The target is a bacterial Cupin 2 conserved barrel domain-containing protein, possibly just one domain of it.

Target sequence: MKKTGRNALTLARGNDLTVVLMALKDQAMLHEHTAPGPITVTVLSGHVEFSTATESEPLRLRIGDAAVCAAHLPHWVKALEDSAFLLMIGGRAE

Starting nanobody, numbered sequentially along the chain: QVQLQESGGGLVQAGGSLRLSCKASGITVSDYVMTWYRQAPGKERELVALIFLSGFTFTVDSVKGRFTISRDNVQNTVYLEMNNLKPEDTAVYYCNAFDLLDDIQYWGQGTQVTVSS

Folding the sequences together gives this model.
């Protein structure tokens, strides 16, 4: 168990795509982040809330649900139970 | 005690096939992220493929279309089916069981795969 209630395993790191398996303990939060490219969050287990700076309400995502977020847009993920999701970060030219 | 035992490695000609097995005891494979890693001499250990608790699988680009990970929950065993093998696939292949939430890992001893041209 990490002190923050989160852990990550990088699955792939390429020029145009980074793929990370994320885990969050119940109520743990992936703090506000931005990314240099668009991201997707795809839930593999559990239940999370996905928030962005431009949406007034969070999205609730369960297994098989996904959300997309534009490059450089602040976003947050909060676990509503022990959860795991796939974080894919789109690449940049060069 | 937790034990992961790999088998199925060996010497094969390029273009050939092998199936690796990882038989687990002391844990249930469907409760863990089961992963195959490989390490060639002088190189860092690298992830090859994994199967998540739900059955979701991931395979790295360098072996996609050639390697397939699978799991048999009755036999408590994870497999790596390797087809169209290339000399660059030569490495020791390791089975790993990872409880990502609790940050607990178990490793097998490794099995040597050697692909000759």
């Amino acid at each position: 168990m990490k002190k923050t209630g989160r852990n990550a395993l990088t699955l792939a790191r390429g020029n145009d795509l980074t793929v990370v398996l994320m885990a969050l303990k119940d109520q743990a939060m992936l703090h506000e982040h931005t990314a240099p490219g668009p991201i997707t969050v795809t839930v593999l287990s559990g239940h999370v809330e996905f928030s962005t700076a431009t949406e007034s309400e969070p999205l609730r995502l369960r297994i098989g649900d996904a959300a997309v977020c534009a490059a450089h847009l602040p976003h947050w993920v909060k676990a509503l139970e022990d959860s795991a999701f796939l974080l894919m970060i789109g690449g940049r030219a060069e | 005690q937790v034990q992961l035992q790999e088998s199925g490695g060996g010497l094969v000609q390029a273009g050939g096939s092998l199936r690796l097995s990882c038989k687990a005891s002391g844990i249930t494979v469907s409760d863990y992220v089961m992963t195959w890693y490989r390490q060639a001499p002088g190189k860092e250990r690298e992830l090859v493929a994994l199967i998540f608790l739900s059955g979701f699988t991931f395979t790295v680009d360098s072996v996609k279309g050639r390697f397939t990970i699978s799991r048999d929950n009755v036999q408590n065993t994870v497999y790596l089916e390797m087809n169209n093998l290339k000399p660059e696939d030569t490495a020791v292949y390791y089975c790993n069981a990872f409880d990502l939430l609790d940050d607990i890992q178990y490793w097998g001893q490794g099995t040597q795969v050697t692909v000759s041209s």

Everything said here about binding, structures and outcomes alike, is predicted by computation rather than measured.

What happens on changing the nanobody's Leu100 to Val? This CDR3 leucine lies against the target's Asn7, Leu21 and Ala23, and its backbone hydrogen-bonds to Asn7.

The calculation disfavors the variant, so the starting nanobody remains the working design. No reliable bound arrangement emerges. Valine is one carbon shorter and may not reach far enough to cover this largely nonpolar patch.

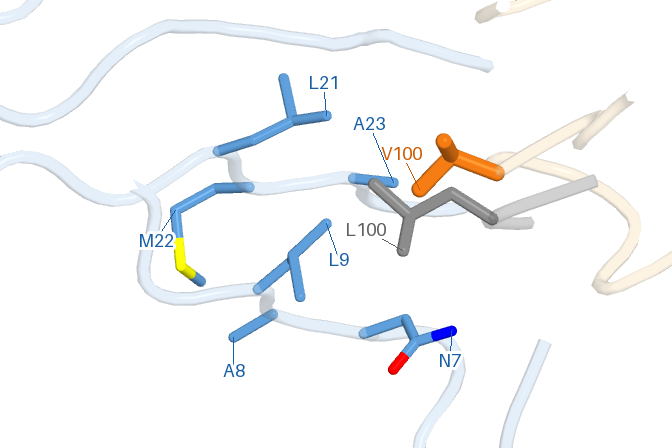
Leu100 to Val beside the target's Asn7, Leu21 and Ala23, with the old side chain gray, the new one orange and target residues blue. Each close-up shows one of several predicted models, with close polar atoms joined by dashes; the text follows the consensus of the predictions, so the two can differ.

How does Leu50 to Phe fare, at a CDR2 position that rests on the target's Leu11?

It is disfavored by the calculation and dropped. The model cannot place this variant with confidence. Both side chains are hydrophobic, so the likely difficulty is fitting a broad, rigid ring into the leucine's space.

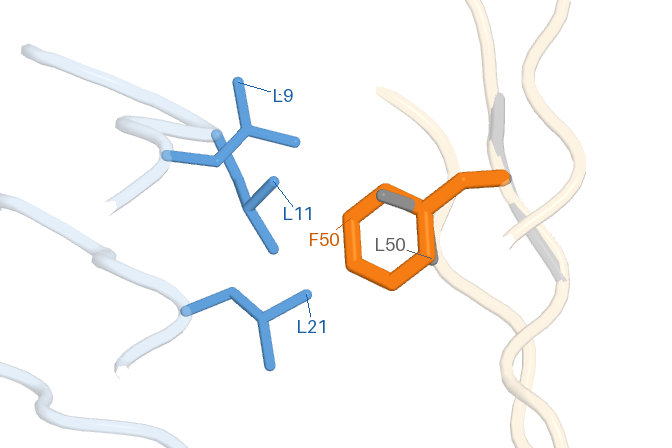
Leu50 to Phe, overlaid on the earlier design's pose, near the target's Leu9, Leu11 and Leu21.

What about Phe52 to Ile together with Phe98 to Gln? In CDR2, Phe52 covers the target's Leu21, Leu44, Ser45 and Ala84, while Phe98 in CDR3 meets the target's Leu9.

The pair is disfavored, and the working design stands. With both rings gone, the binding mode becomes uncertain. Isoleucine offers less surface and glutamine is a polar partner for a leucine, so either could be responsible.

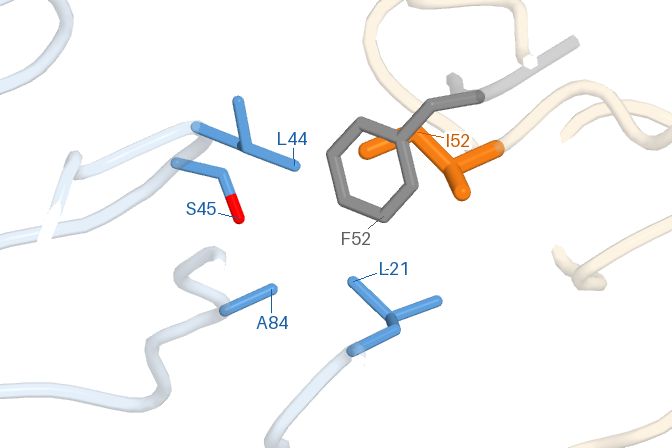
Phe52 to Ile among the target's Leu21, Leu44, Ser45 and Ala84.

What comes of Ser54 to Arg with Leu101 to Phe? Ser54 in CDR2 only grazes the target's Leu44, and Leu101 in CDR3 sits against the target's Ala23, Leu24, Lys25 and Asp82.

The calculation favors this variant, which becomes the working design. Phe101 keeps those neighbors, adds the target's Met1 and Ser83, and forms a backbone-to-backbone hydrogen bond with Met1. Arg54 brushes the target's Leu44, Ser45 and Ile63. Elsewhere, the nanobody's Phe56 gains the target's Leu86, while its Val33 and Phe98 ease off the target's Leu21 and Leu9, respectively. Fuller packing by the new ring is a plausible explanation, though the two mutations cannot be separated.

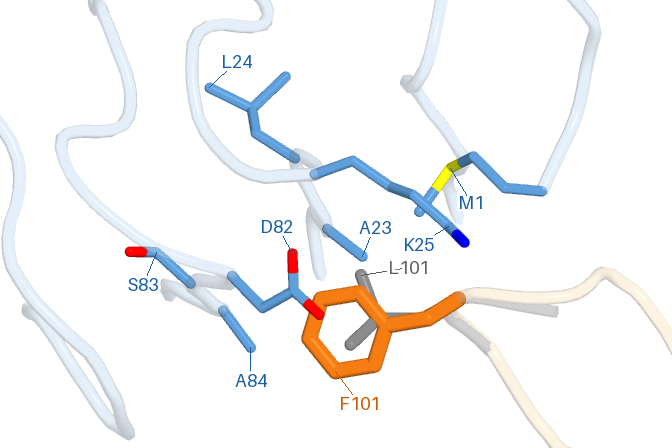
Leu101 to Phe with the target's Met1, Ala23, Leu24, Lys25, Asp82 and Ser83.

How does the design respond to Arg54 to Tyr and Asp103 to Phe? Arg54 lightly touches the target's Leu44, Ser45 and Ile63, and Asp103 in CDR3 hydrogen-bonds to the target's Asn7.

Both are discarded, as the calculation strongly disfavors the variant and finds no dependable pose. A phenylalanine side chain cannot make the aspartate's hydrogen bond, which may explain the loss, but the tyrosine could also contribute.

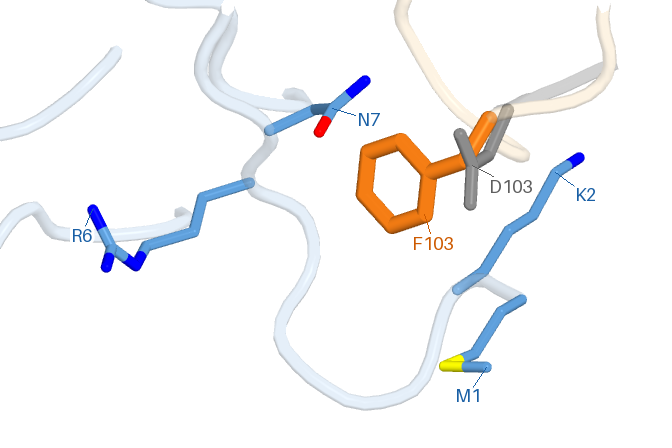
Asp103 to Phe near the target's Met1, Lys2, Arg6 and Asn7.

What does Leu100 to Ile do, where the leucine contacts the target's Asn7, Leu21 and Ala23?

This mutation is favored by the calculation and joins the working design. Isoleucine has the same partners and the same backbone hydrogen bond to Asn7, so the contacts do not explain the gain. It may be that branching next to the backbone steadies the loop, provided the side chain keeps the length that valine lacks.

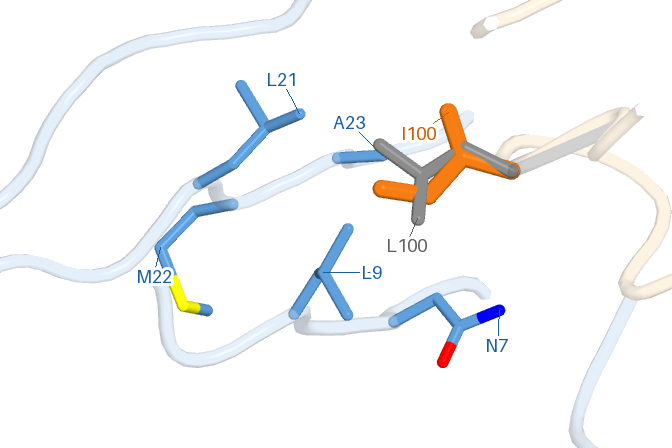
Leu100 to Ile beside the target's Asn7, Leu21 and Ala23.

And Ile100 to Val, paired with Gln105 to His? Ile100 lies on the target's Asn7, Leu21 and Ala23, whereas Gln105 in CDR3 has no lasting contact with the target.

The variant is heavily disfavored and set aside, with no convincing complex predicted. Valine at position 100 was already disfavored alone, so its shorter reach is the likelier cause, although the histidine is not ruled out.

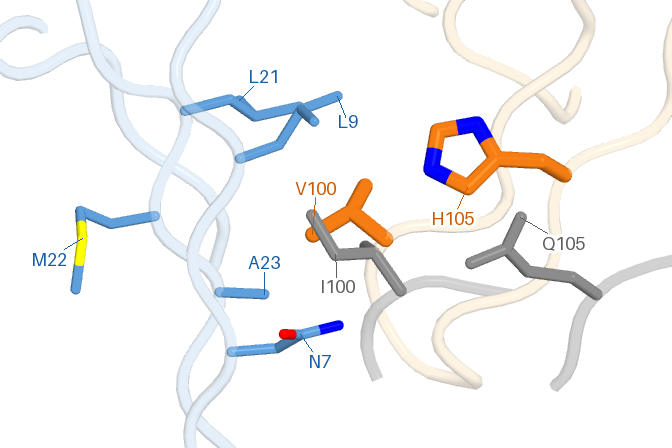
Ile100 to Val and Gln105 to His, with the target's Asn7, Leu21 and Ala23.

What if Gln105 to His is combined with Asp102 to Glu? Gln105 has no steady partner, while Asp102 in CDR3 forms a salt bridge with the target's Lys25 and a backbone hydrogen bond with its Met1.

The calculation is essentially indifferent, and the working design is unchanged. Glu102 preserves both interactions, His105 finds no steady partner either, and the nanobody's Asp103 settles against the target's Asn7. The salt bridge appears to accept either acid. The tolerance of histidine here also points to valine as the trouble in the previous variant.

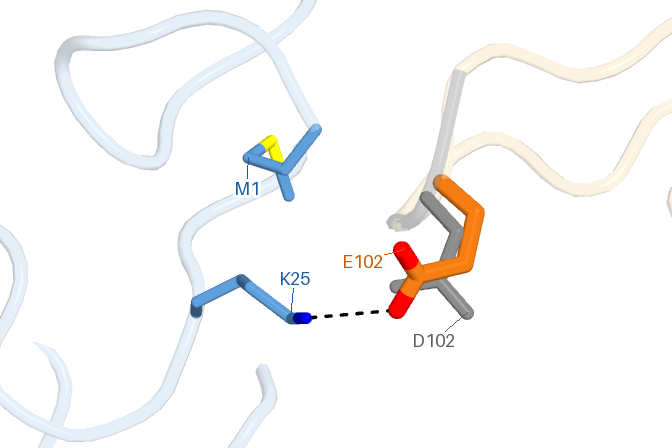
Asp102 to Glu with the target's Met1 and Lys25.

Where do Phe52 to Tyr and Phe101 to Leu lead? Phe52 covers the target's Leu21, Leu44, Ser45 and Ala84, and Phe101 meets its Met1, Ala23, Leu24, Asp82 and Ser83.

They are strongly disfavored by the calculation, and both phenylalanines stay. The variant has no well-defined placement. Leucine gives up the ring's packing at position 101, but the starting nanobody docked with it, so suspicion also falls on pushing a tyrosine hydroxyl into the mostly nonpolar site around position 52.

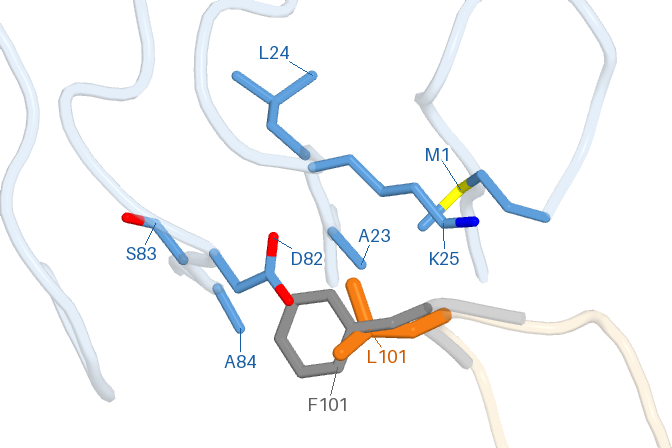
Phe101 to Leu with the target's Met1, Ala23, Leu24, Asp82 and Ser83.

What is the effect of Asp102 to Asn plus Asp103 to Leu? Asp102 pairs with the target's Lys25 and bonds to the Met1 backbone. Asp103 rests on the target's Met1 and Lys2 and hydrogen-bonds to its Asn7.

The calculation disfavors this by a wide margin, and the aspartates are retained. No trustworthy pose is found. Asparagine cannot form a salt bridge and leucine has no side-chain hydrogen-bonding group. Removing both negative charges beside the target's lysines is probably costly, though each mutation's share is unknown.

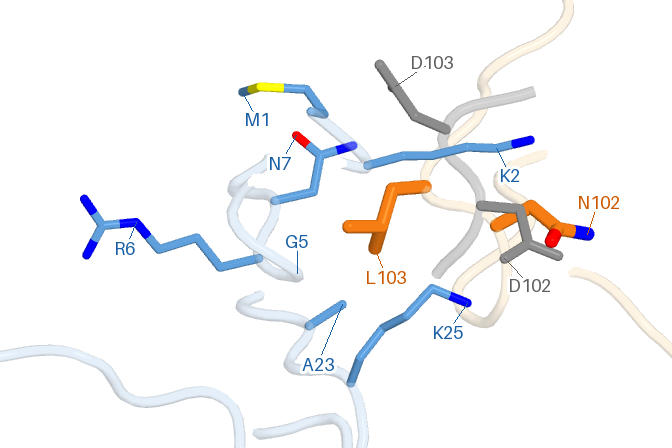
Asp102 to Asn and Asp103 to Leu near the target's Met1, Lys2, Asn7 and Lys25.

How do Phe101 to Tyr and Asp103 to Glu perform together? Phe101 lies against the target's Met1, Ala23, Leu24, Asp82 and Ser83, and Asp103 engages its Met1, Lys2 and Asn7.

Conservative as they look, they are sharply disfavored and not kept. The model again fails to settle on a complex. The added hydroxyl may crowd the ring's site, or the longer acid may overshoot Asn7. Keeping an aromatic ring and a negative charge is apparently not enough.

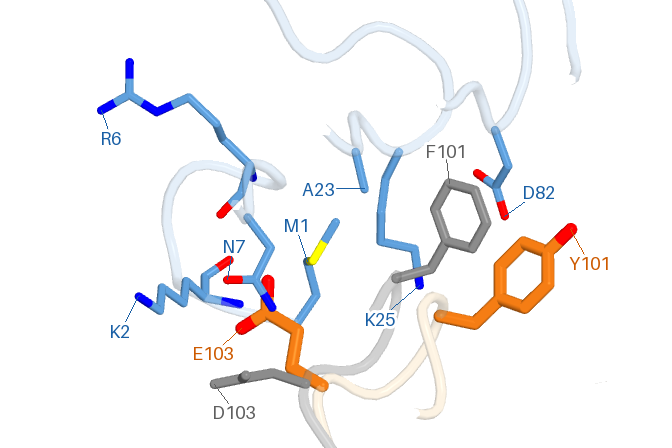
Phe101 to Tyr and Asp103 to Glu, overlaid on the earlier design's pose, near the target's Lys2, Asn7, Ala23 and Asp82.

What follows from Leu50 to Arg with Ile100 to Thr? Leu50 now only skims the target's Leu9 and Leu11, while Ile100 sits on its Asn7, Leu21 and Ala23.

The working design holds, since the calculation strongly disfavors the variant and leaves its position unresolved. Arginine brings bulk and charge next to two leucines, and threonine is as short as valine and more polar. Either could upset this hydrophobic surface.

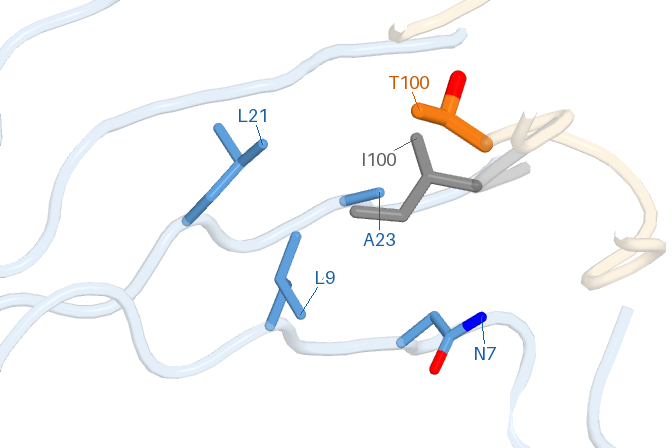
Ile100 to Thr, overlaid on the earlier design's pose, with the target's Asn7, Leu21 and Ala23.

What about Leu53 to Gly alongside Asp102 to Glu? Leu53 in CDR2 has no persistent target contact, and Asp102 holds the salt bridge to the target's Lys25 and the backbone bond to its Met1.

The variant is favored by the calculation, and both mutations enter the working design. Glu102 keeps the salt bridge but not the backbone bond, Gly53 makes no steady contact, and the nanobody's Phe52 loses the target's Ser45. These contacts do not account for the gain. Because glutamate made little difference in its earlier pairing, glycine may be helping CDR2 adopt a suitable turn, but it is not tested alone.

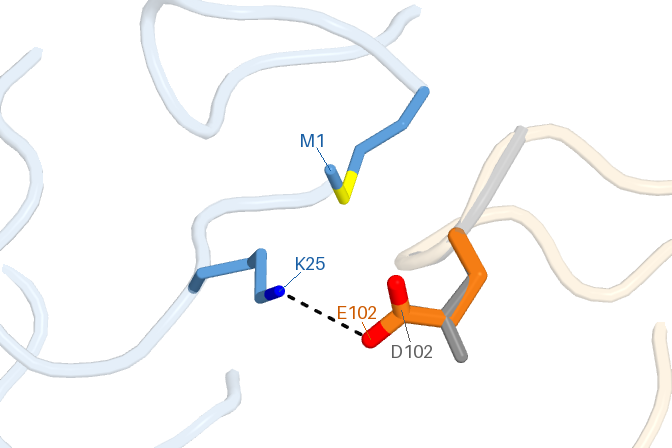
Asp102 to Glu next to the target's Met1 and Lys25.

How does Phe98 to Tyr compare, now that this ring just brushes the target's Asn7?

It is neither favored nor disfavored to any real degree, so Phe98 stays. Tyr98 grazes the target's Asn7 and Ala8. The nanobody's Asp103 trades its hydrogen bond to Asn7 for simple packing, and its Ile100 stops packing there. Position 98 seems peripheral enough to take a hydroxyl, and that hydrogen bond may not be indispensable.

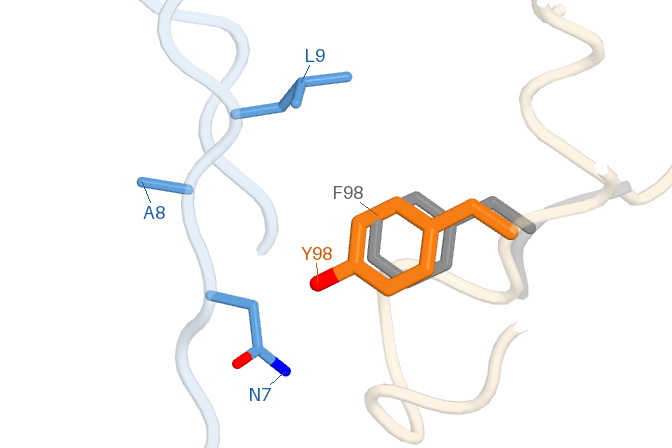
Phe98 to Tyr near the target's Asn7, Ala8 and Leu9.

What results from Ile100 to Leu with Asp103 to Asn? Ile100 contacts the target's Asn7, Leu21 and Ala23, and Asp103 lies on its Met1 and Lys2 while hydrogen-bonding to Asn7.

The calculation disfavors the pair, and neither is adopted. Leu100 keeps the same contacts, and Asn103 still bonds to Asn7 but no longer lies against Met1 and Lys2. Reversing the earlier favored change at position 100 could be enough to explain this, and losing the charge near Lys2 may add to it.

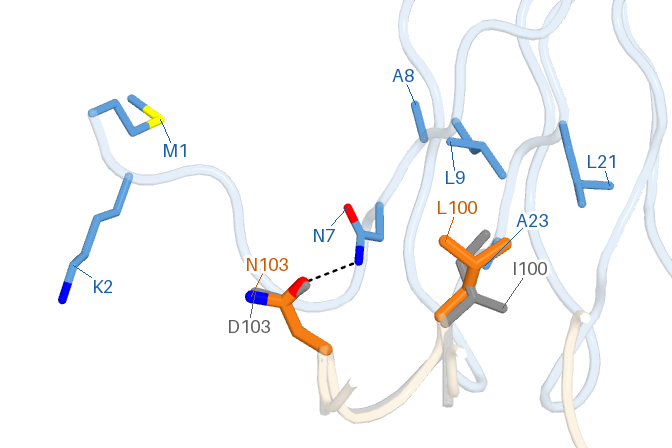
Ile100 to Leu and Asp103 to Asn with the target's Met1, Lys2, Asn7, Leu21 and Ala23.

What happens with Val33 to Leu and Phe56 to Ile? Val33 in CDR1 rests on the target's Leu21, and Phe56 in CDR2 spans its Leu11, Leu44 and Leu86.

This variant is strongly disfavored by the calculation and is not carried forward. Of the ring's partners, Ile56 keeps only Leu44, and Leu33 merely skims the target's Leu9 and Leu21. The nanobody's Leu47 picks up the target's Leu9, but its Phe52 loses Ala84 and its Ile100 loses Leu21. The smaller residue at 56 probably leaves leucines uncovered, while the larger one at 33 may displace its neighbors.

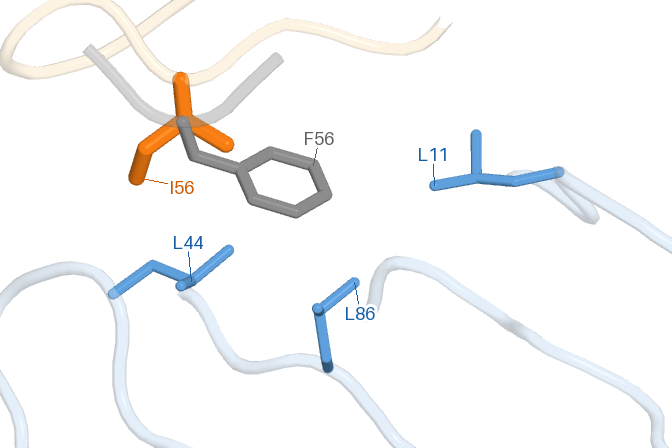
Phe56 to Ile with the target's Leu11, Leu44 and Leu86.

The best design overall carries Leu53 to Gly, Ser54 to Arg, Leu100 to Ile, Leu101 to Phe and Asp102 to Glu. The calculation strongly favors it over the start, and its predicted interface is moderately confident.

Final sequence: QVQLQESGGGLVQAGGSLRLSCKASGITVSDYVMTWYRQAPGKERELVALIFGRGFTFTVDSVKGRFTISRDNVQNTVYLEMNNLKPEDTAVYYCNAFDIFEDIQYWGQGTQVTVSS

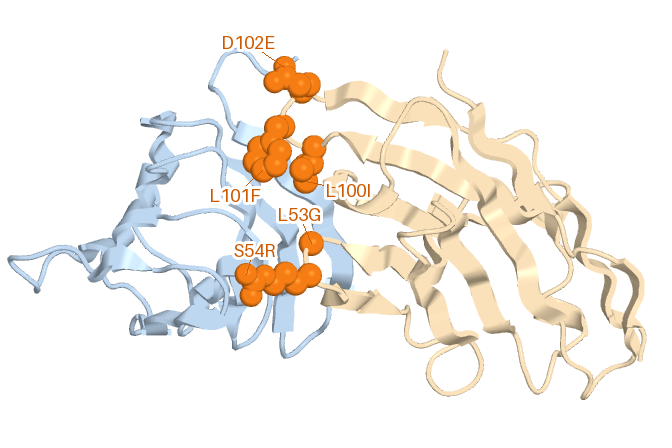
The whole final complex, with the target pale blue, the nanobody pale orange and side chains that differ from the start as orange spheres.

So what does this target want from a binder?

The predictions favor close hydrophobic cover of its leucine-rich strands. The nanobody's Phe52 lies on the target's Leu44 and Ala84, Phe56 on Leu11, Leu44 and Leu86, Phe58 on Leu11, and Val33 on Leu21. In CDR3, isoleucine is preferred at position 100, over the target's Asn7, Leu21 and Ala23, with phenylalanine at 101 against Ala23, Leu24, Asp82 and Ser83. Beside these, the predictions favor two acids: aspartate or glutamate at 102 for the target's Lys25, and aspartate at 103 for its Met1, Lys2 and Asn7. Gly53 and Arg54, the latter resting on the target's Ile63, belong to favored pairs without proven individual benefit.

The clearest changes to avoid are shortening the side chain at 100 and putting a bulky ring at 50. Variants that replace the phenylalanines at 52, 56 or 101, or the aspartate at 103, are also disfavored, although always alongside a second mutation.